Side-chain swaps in a minibinder against a PRC-barrel protein

The target is a PRC-barrel domain-containing protein, or possibly one domain of it. Its site is made mostly of loops, with some strand and helix.

Target sequence: MMTATFGRELIGLSVVDTRGDILGTVADLMLDLSNGSVGTMVIELGDGLDADLLPWPSEAGLMLLPTEEIDRVGAQIVLNR

Starting minibinder, 69 residues: SPPPPRRYVFEVQGPLDGYDVTMTIRVEVTEDGVDVDIEVEIEDPDEETRRRVERIAERVRRALRRLFQ

Predicted structure:
């Protein structure tokens, strides 16, 4: 089992949907060394948001965002939807 | 003048085929594109493991180029 270590430059970037609404901030990027996949970005949801109302799985207050949901990584993480 | 490049550094460490592997990944995003540099630390790997590490590194590079494009 391999443990991914993410870059500190991503931590805390806002994650926004296509409407510009902020969903949360980046907590981690998961990289699987055994197969070379970069499939999941871990998001700390913003205050007042309910993970159960979002379409992605969550665990322990964190949302597991598939990286294919991401449109652009820049000053913010911009989603496709 | 062009905007400053964005740079990201990732470090992944774990066992692979009985070896301790450390992969240091540097991503630089400029107006010209995404450059991914991967440095692998592994002590005296056998040929099969070395080829596997090279394939994994290439997959990581492709995935990160897609993510940061």
């Amino acid at each position: 089992m391999m443990t991914a270590t993410f870059g500190r430059e991503l931590i805390g970037l806002s994650v926004v949907d296509t409407r510009g609404d902020i969903l949360g901030t980046v907590a981690d990027l998961m990289l699987d060394l055994s197969n070379g996949s970069v499939g999941t970005m871990v998001i700390e949801l913003g205050d007042g948001l309910d993970a159960d109302l979002l379409p992605w799985p969550s665990e322990a207050g964190l949302m597991l965002l598939p990286t294919e949901e991401i449109d652009r990584v820049g000053a913010q993480i911009v989603l496709n939807r | 003048s062009p905007p400053p490049p964005r740079r990201y550094v990732f470090e992944v460490q774990g066992p692979l085929d009985g070896y301790d592997v450390t992969m240091t990944i540097r991503v630089e995003v400029t107006e010209d594109g995404v450059d991914v540099d991967i440095e692998v630390e592994i002590e005296d790997p056998d040929e099969e493991t070395r080829r596997r590490v090279e394939r994994i590194a290439e997959r990581v590079r492709r995935a990160l180029r897609r993510l940061f494009q």

Every structure and outcome here is a computed prediction, untested by experiment. Swaps are always in the binder, and target residues are marked as such. Each variant is made from the running best, initially the starting design, and compared with it.

1. Is the variant with tyrosine in place of Val21 and aspartate in place of Val60 a stronger binder? Result: No, it is predicted to be far weaker. Val21, on the second strand, touches target Leu33, and Val60, on the helix, touches target Leu31 and Gly36. The variant cannot be placed reliably. Burying a charge beside leucine is plausibly costly, though the bulky tyrosine may contribute.

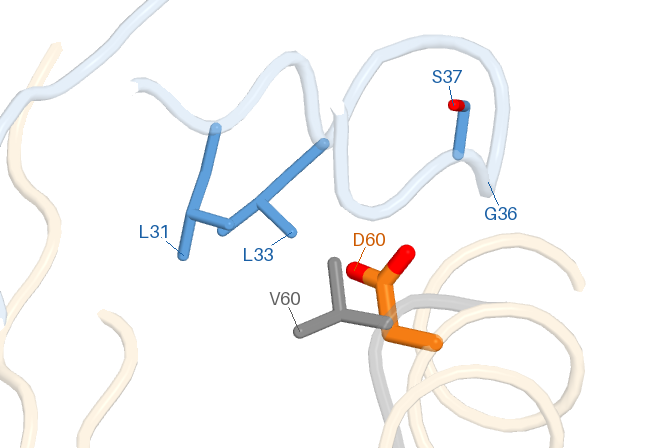
Aspartate (orange) in place of Val60 (gray), with target Leu31, Leu33 and Gly36 (blue). Throughout, dashed lines are the polar contacts of just the one model drawn; the description keeps to bonds found in a majority of the models.

2. What would you expect threonine in place of Pro15 and valine in place of Leu67 to do to binding? Result: Probably weaken it greatly. Pro15 only grazes the target, but the helix residue Leu67 nestles among target Leu29, Thr67, Ile70 and Val73. No dependable complex emerges, perhaps because valine is too short to fill that largely nonpolar patch.

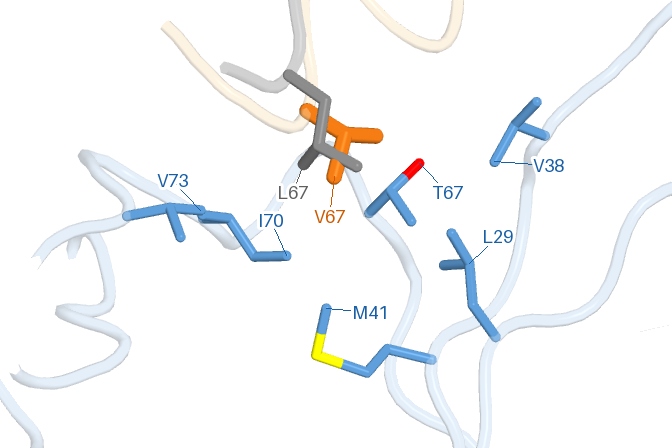
Valine in place of Leu67, with target Leu29, Thr67, Ile70 and Val73.

3. Is the variant with phenylalanine in place of Ile25 and tyrosine in place of Arg59 better, worse or the same for binding? Result: Worse, as modelled. Ile25, on the second strand, hardly reaches target Leu31, while Arg59, on the helix, hydrogen-bonds to the backbone of target Asn35 and rests on target Gly36. Either ring might fit poorly, but the variant's placement is too uncertain to tell.

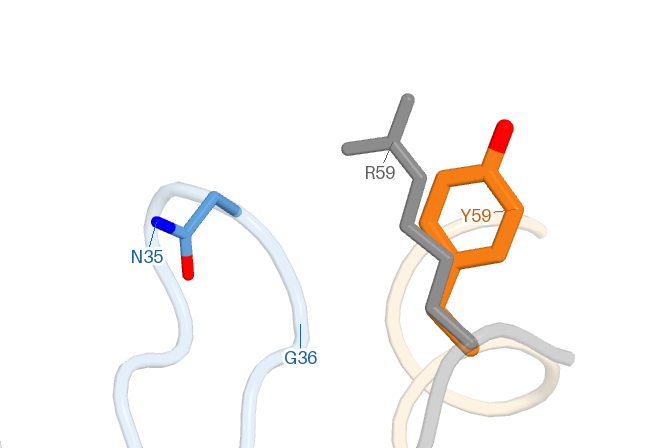
Tyrosine in place of Arg59, with target Asn35 and Gly36.

4. Do asparagine in place of Arg52 and methionine in place of Arg59 hurt binding? Result: Yes, predicted binding suffers. These helix arginines hydrogen-bond to the target backbone at Ser34 and Asn35, respectively. The shorter Asn52 makes no lasting contact, and Met59 lies against the loop without bonding to it. Binder Val60 also loses target Leu31, so several losses may add up.

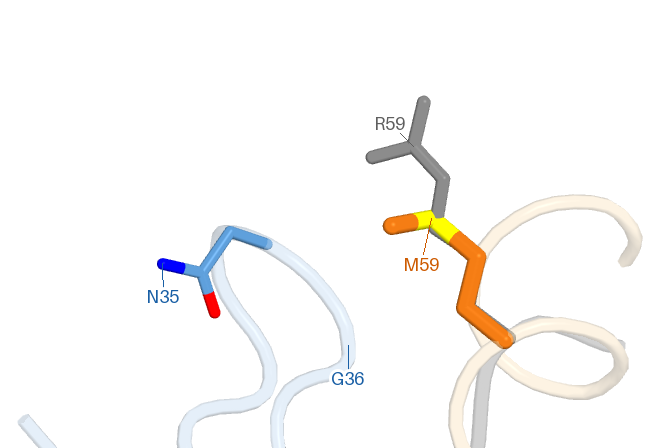
Methionine in place of Arg59, with target Asn35 and Gly36.

5. Do tyrosine in place of Arg6 and alanine in place of Val21 disrupt association with the target? Result: Yes, computed association is weaker. Position 6, on the first strand, trades a hydrogen bond to the backbone of target Val73 for contact with target Gly74. Ala21 no longer reaches target Leu33, and binder Phe10 loses target Leu10. These losses seem to outweigh a new backbone bond between binder Val60 and target Gly36.

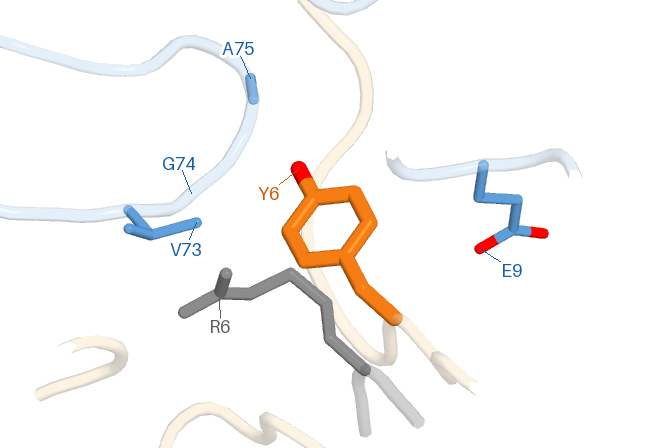
Tyrosine in place of Arg6, with target Val73 and Gly74.

6. How do leucine in place of Val12 and arginine in place of Gln13 change binding? Result: They erode predicted binding severely. On the first strand, Val12 fits against target Ala4, Leu31 and Leu33, while Gln13 only brushes target Thr3. The variant finds no convincing position. Leucine may crowd the space, and it favors strands less than valine does.

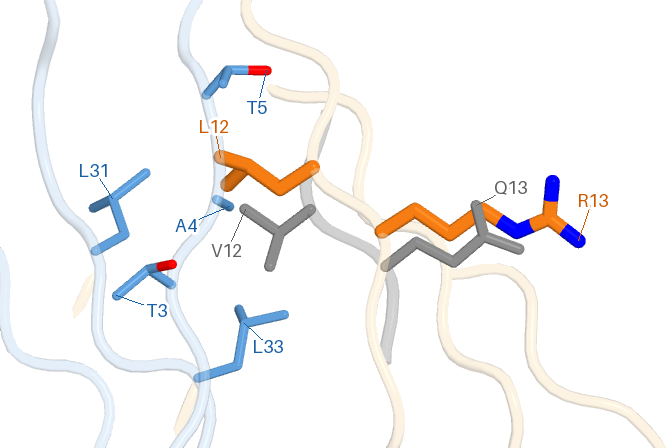
Leucine and arginine in place of Val12 and Gln13, with target Thr3, Ala4, Leu31 and Leu33.

7. Is the variant with leucine in place of Val12 and alanine in place of Phe68 a stronger binder? Result: No, it is modelled as far weaker. Alanine removes the helix ring that covers target Leu10 and Val73, and the binding geometry becomes uncertain. Leu12 recurs in another large decline, which makes it suspect, but it is not tested alone.

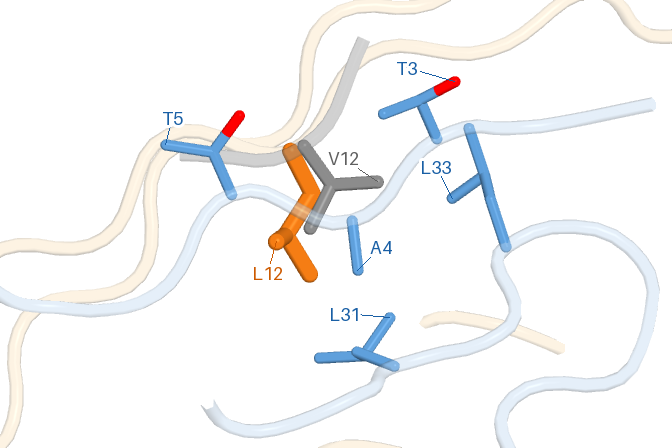
Leucine in place of Val12, overlaid on the earlier design's pose, with target Ala4, Leu31 and Leu33.

8. What would you expect serine in place of Glu11 and phenylalanine in place of Val12 to do to binding? Result: Probably weaken it. Ser11 keeps the backbone pairing with target Thr5 but loses a further hydrogen bond to that residue. Phe12 meets the same partners as valine, and binder Arg6 gains target Gly74. The larger ring may shift the strand, though the contacts explain little.

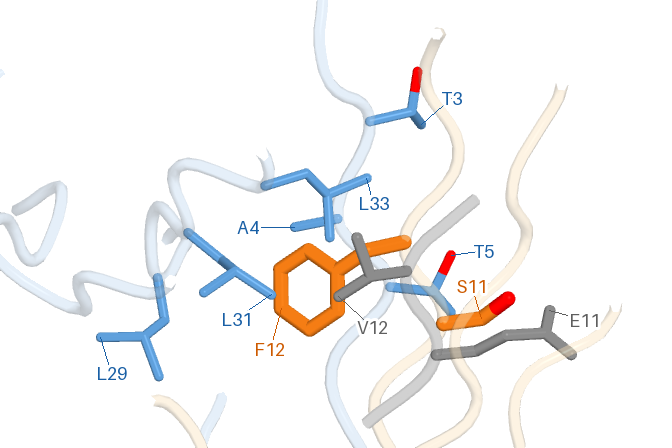
Serine and phenylalanine in place of Glu11 and Val12, with target Ala4, Thr5, Leu31 and Leu33.

9. Is the variant with glutamate in place of Gln13 and leucine in place of Val21 better, worse or the same for binding? Result: Worse, by prediction. Position 13 stays at the fringe, but Leu21 only skims target Leu33, and binder Leu67 loses target Thr67. Valine's compact shape may suit this spot better than a longer chain.

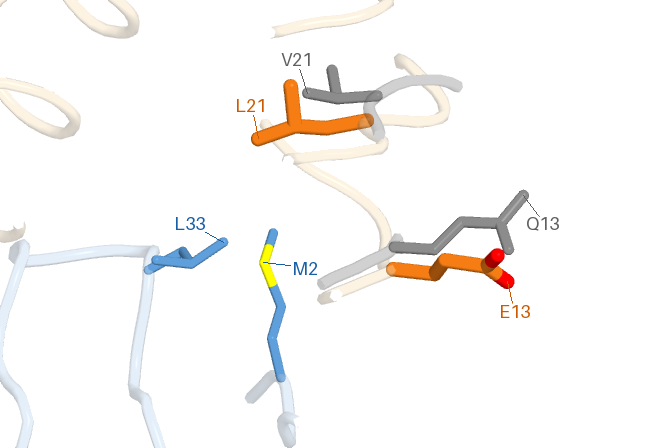
Glutamate and leucine in place of Gln13 and Val21, with target Met2 and Leu33.

10. Do methionine in place of Arg6 and valine in place of Gly14 hurt binding? Result: Yes, computed binding suffers badly. No trustworthy arrangement is found. Methionine cannot supply arginine's hydrogen bond to target Val73. Gly14 lies just within reach of target Met2 and Leu33, and valine there may crowd them or strain the binder's backbone.

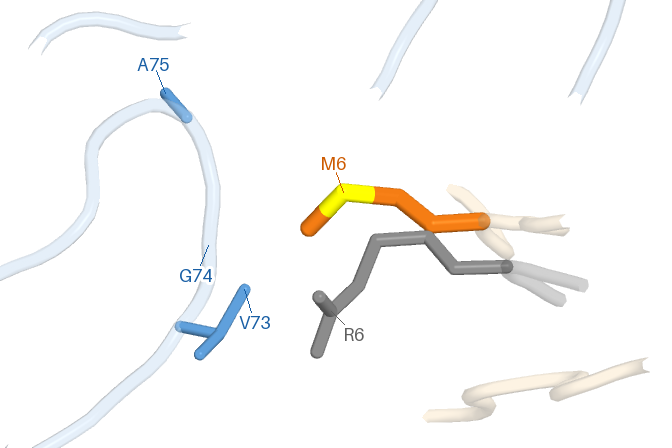
Methionine in place of Arg6, with target Val73, Gly74 and Ala75.

11. Do glutamine in place of Arg6 and serine in place of Arg59 disrupt association? Result: No, predicted association is about the same, and the running best stays. Gln6 makes no lasting contact, and binder Phe68 loses target Leu10. However, Ser59 hydrogen-bonds to the target backbone at Asn35 and Gly36, and binder Val60 gains a backbone bond to that glycine. Gains may offset losses, or Arg6 may matter little.

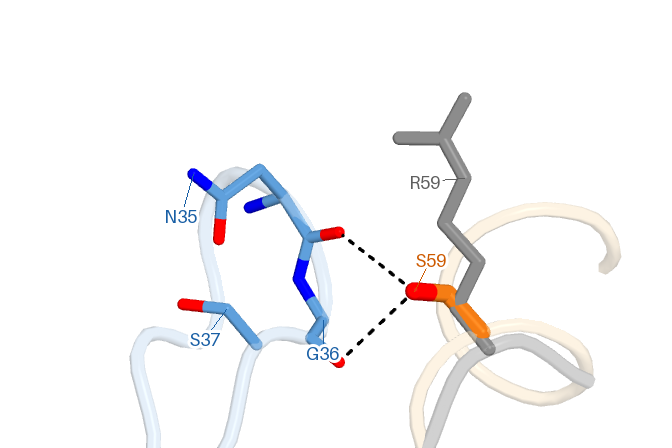
Serine in place of Arg59, with target Asn35, Gly36 and Ser37.

12. How do valine in place of Phe10 and threonine in place of Val21 change binding? Result: They erode it sharply in the prediction. From the first strand, Phe10 spans target Phe6, Gly7, Leu10 and Leu29. Valine probably cannot cover that surface, while threonine brings a hydroxyl to a nonpolar contact with target Leu33. The variant has no well-defined placement.

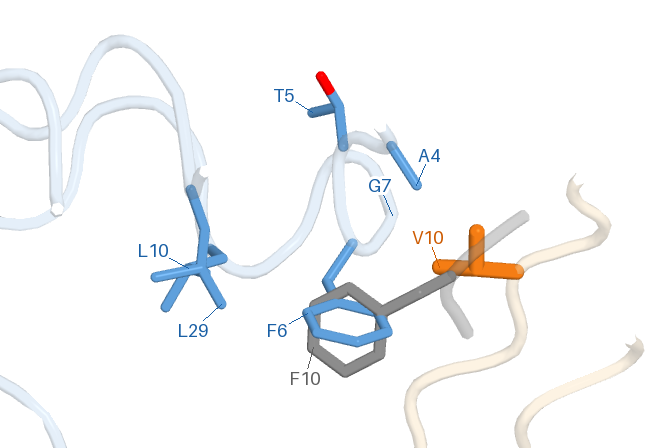
Valine in place of Phe10, with target Phe6, Gly7, Leu10 and Leu29.

13. Is the variant with aspartate in place of Arg59 and glutamate in place of Phe68 a stronger binder? Result: No, it is computed to be much weaker. Its geometry is unresolved, but chemistry suggests reasons: aspartate cannot donate a hydrogen bond to the target loop's carbonyls, and glutamate puts a charge where a ring covers target Leu10 and Val73.

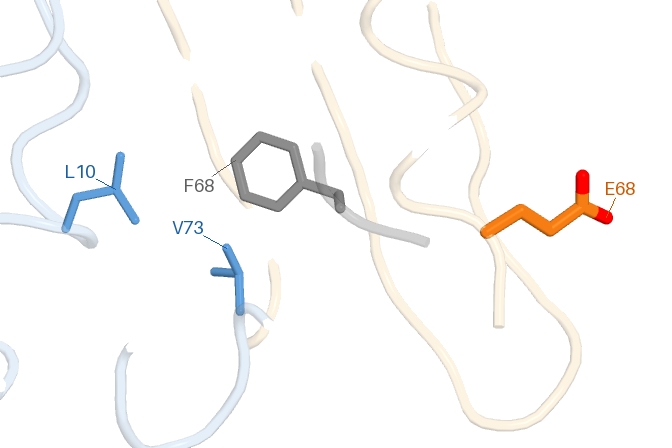
Glutamate in place of Phe68, overlaid on the earlier design's pose, with target Leu10 and Val73.

14. What would you expect asparagine in place of Ala63 and phenylalanine in place of Leu64 to do to binding? Result: Probably strengthen it greatly, and both swaps enter the running best. The old helix residues touch only target Val38. Keeping that contact, Asn63 adds a hydrogen bond to the backbone of target Gly36, and Phe64 extends to target Leu29 and Leu31. Binder Leu16 and Ile56 gain target Ser34 and Asn35, respectively, while binder Val12 loses target Ala4 and Leu33. Fuller nonpolar packing and the new bond may both help, but their shares cannot be separated.

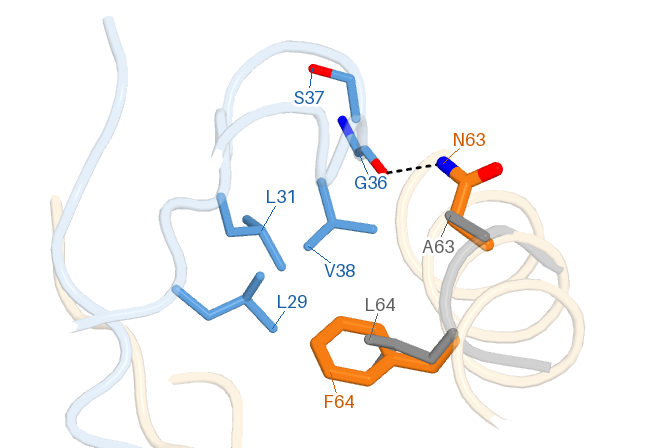
Asparagine and phenylalanine in place of Ala63 and Leu64, with target Leu29, Leu31, Gly36 and Val38.

15. Is the variant with valine in place of Glu11 and asparagine in place of Arg59 better, worse or the same for binding? Result: Worse, as computed. Asn59 preserves arginine's contacts, but Val11 loses the backbone pairing with target Thr5. Binder Val9 also loses its backbone hydrogen bond to target Glu9, and binder Leu16 leaves target Ser34. A loosened first strand is the likely cause.

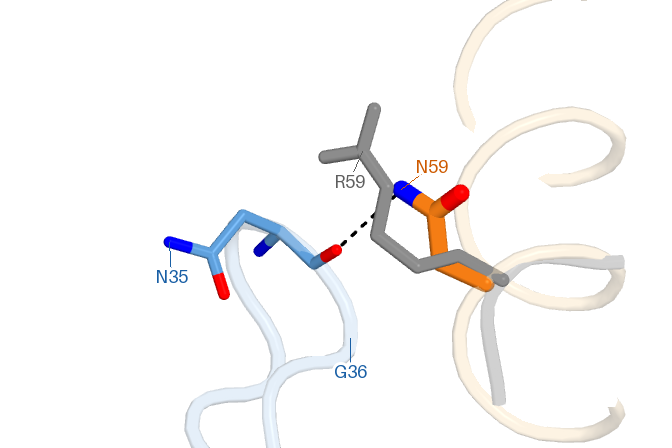
Asparagine in place of Arg59, with target Asn35 and Gly36.

16. Do threonine in place of Val9 and asparagine in place of Arg59 hurt binding? Result: No, they are predicted to help, and both enter the running best. Thr9 keeps the backbone bond to target Glu9, Asn59 holds target Asn35 and Gly36, and binder Leu16 again leaves target Ser34. These contacts do not explain the gain. Since variant 15 shares Asn59, the difference between them lies at positions 9 and 11.

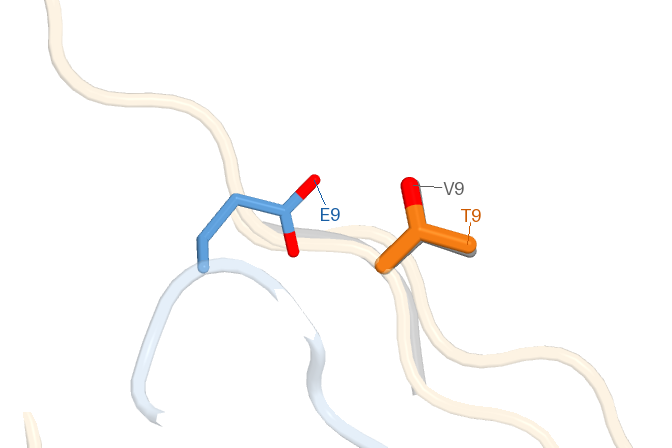
Threonine in place of Val9, with target Glu9.

17. Do glycine in place of Tyr8 and lysine in place of Met23 disrupt association? Result: Yes, modelled association is heavily disrupted. Tyr8 lies against target Glu9 and Leu10, and Met23, on the second strand, lightly touches target Leu33. No reliable complex appears. Glycine removes the ring and may loosen the first strand, while lysine may bring charge into nonpolar surroundings.

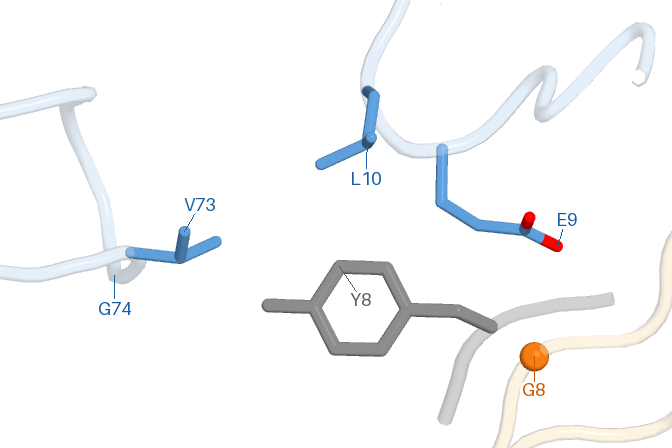
Glycine in place of Tyr8, overlaid on the earlier design's pose, with target Glu9 and Leu10.

The best design overall is variant 16, carrying Thr9, Asn59, Asn63 and Phe64. It is predicted to bind far better than the starting design, and its interface is modelled with confidence.

Final sequence: SPPPPRRYTFEVQGPLDGYDVTMTIRVEVTEDGVDVDIEVEIEDPDEETRRRVERIAENVRRNFRRLFQ

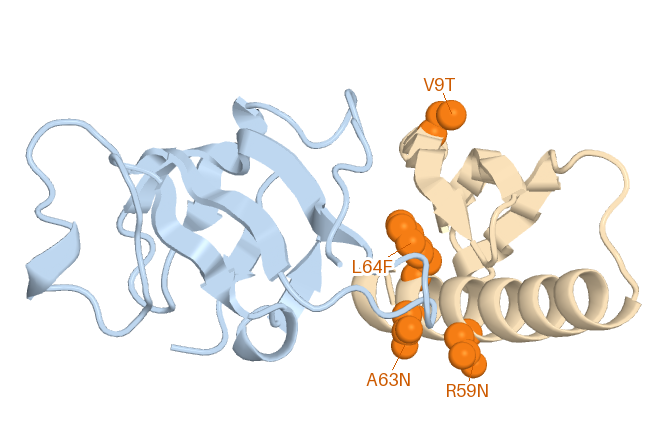
The final complex, with the target pale blue, the binder pale orange and the side chains that differ from the start as orange spheres.

The predictions favor a binder that covers the target's leucines and valines with well-fitted nonpolar side chains. On the binder's helix these are Ile56, Val60, Phe64, Leu67 and Phe68. On its strands they are the aromatic Tyr8 and Phe10 and the compact Val12 and Val21. The predictions also favor hydrogen-bond donors at binder positions 52, 59 and 63, facing the target backbone from Ser34 to Gly36, and a first strand whose backbone stays bonded to target Thr5 and Glu9, as it does with binder Glu11 and Thr9.

They disfavor charge at binder positions 23, 60 and 68, smaller side chains at 8, 10, 67 and 68, larger ones at 12 and 14, and every replacement tried for Val21. Because all swaps come in pairs, each single-position preference remains an inference.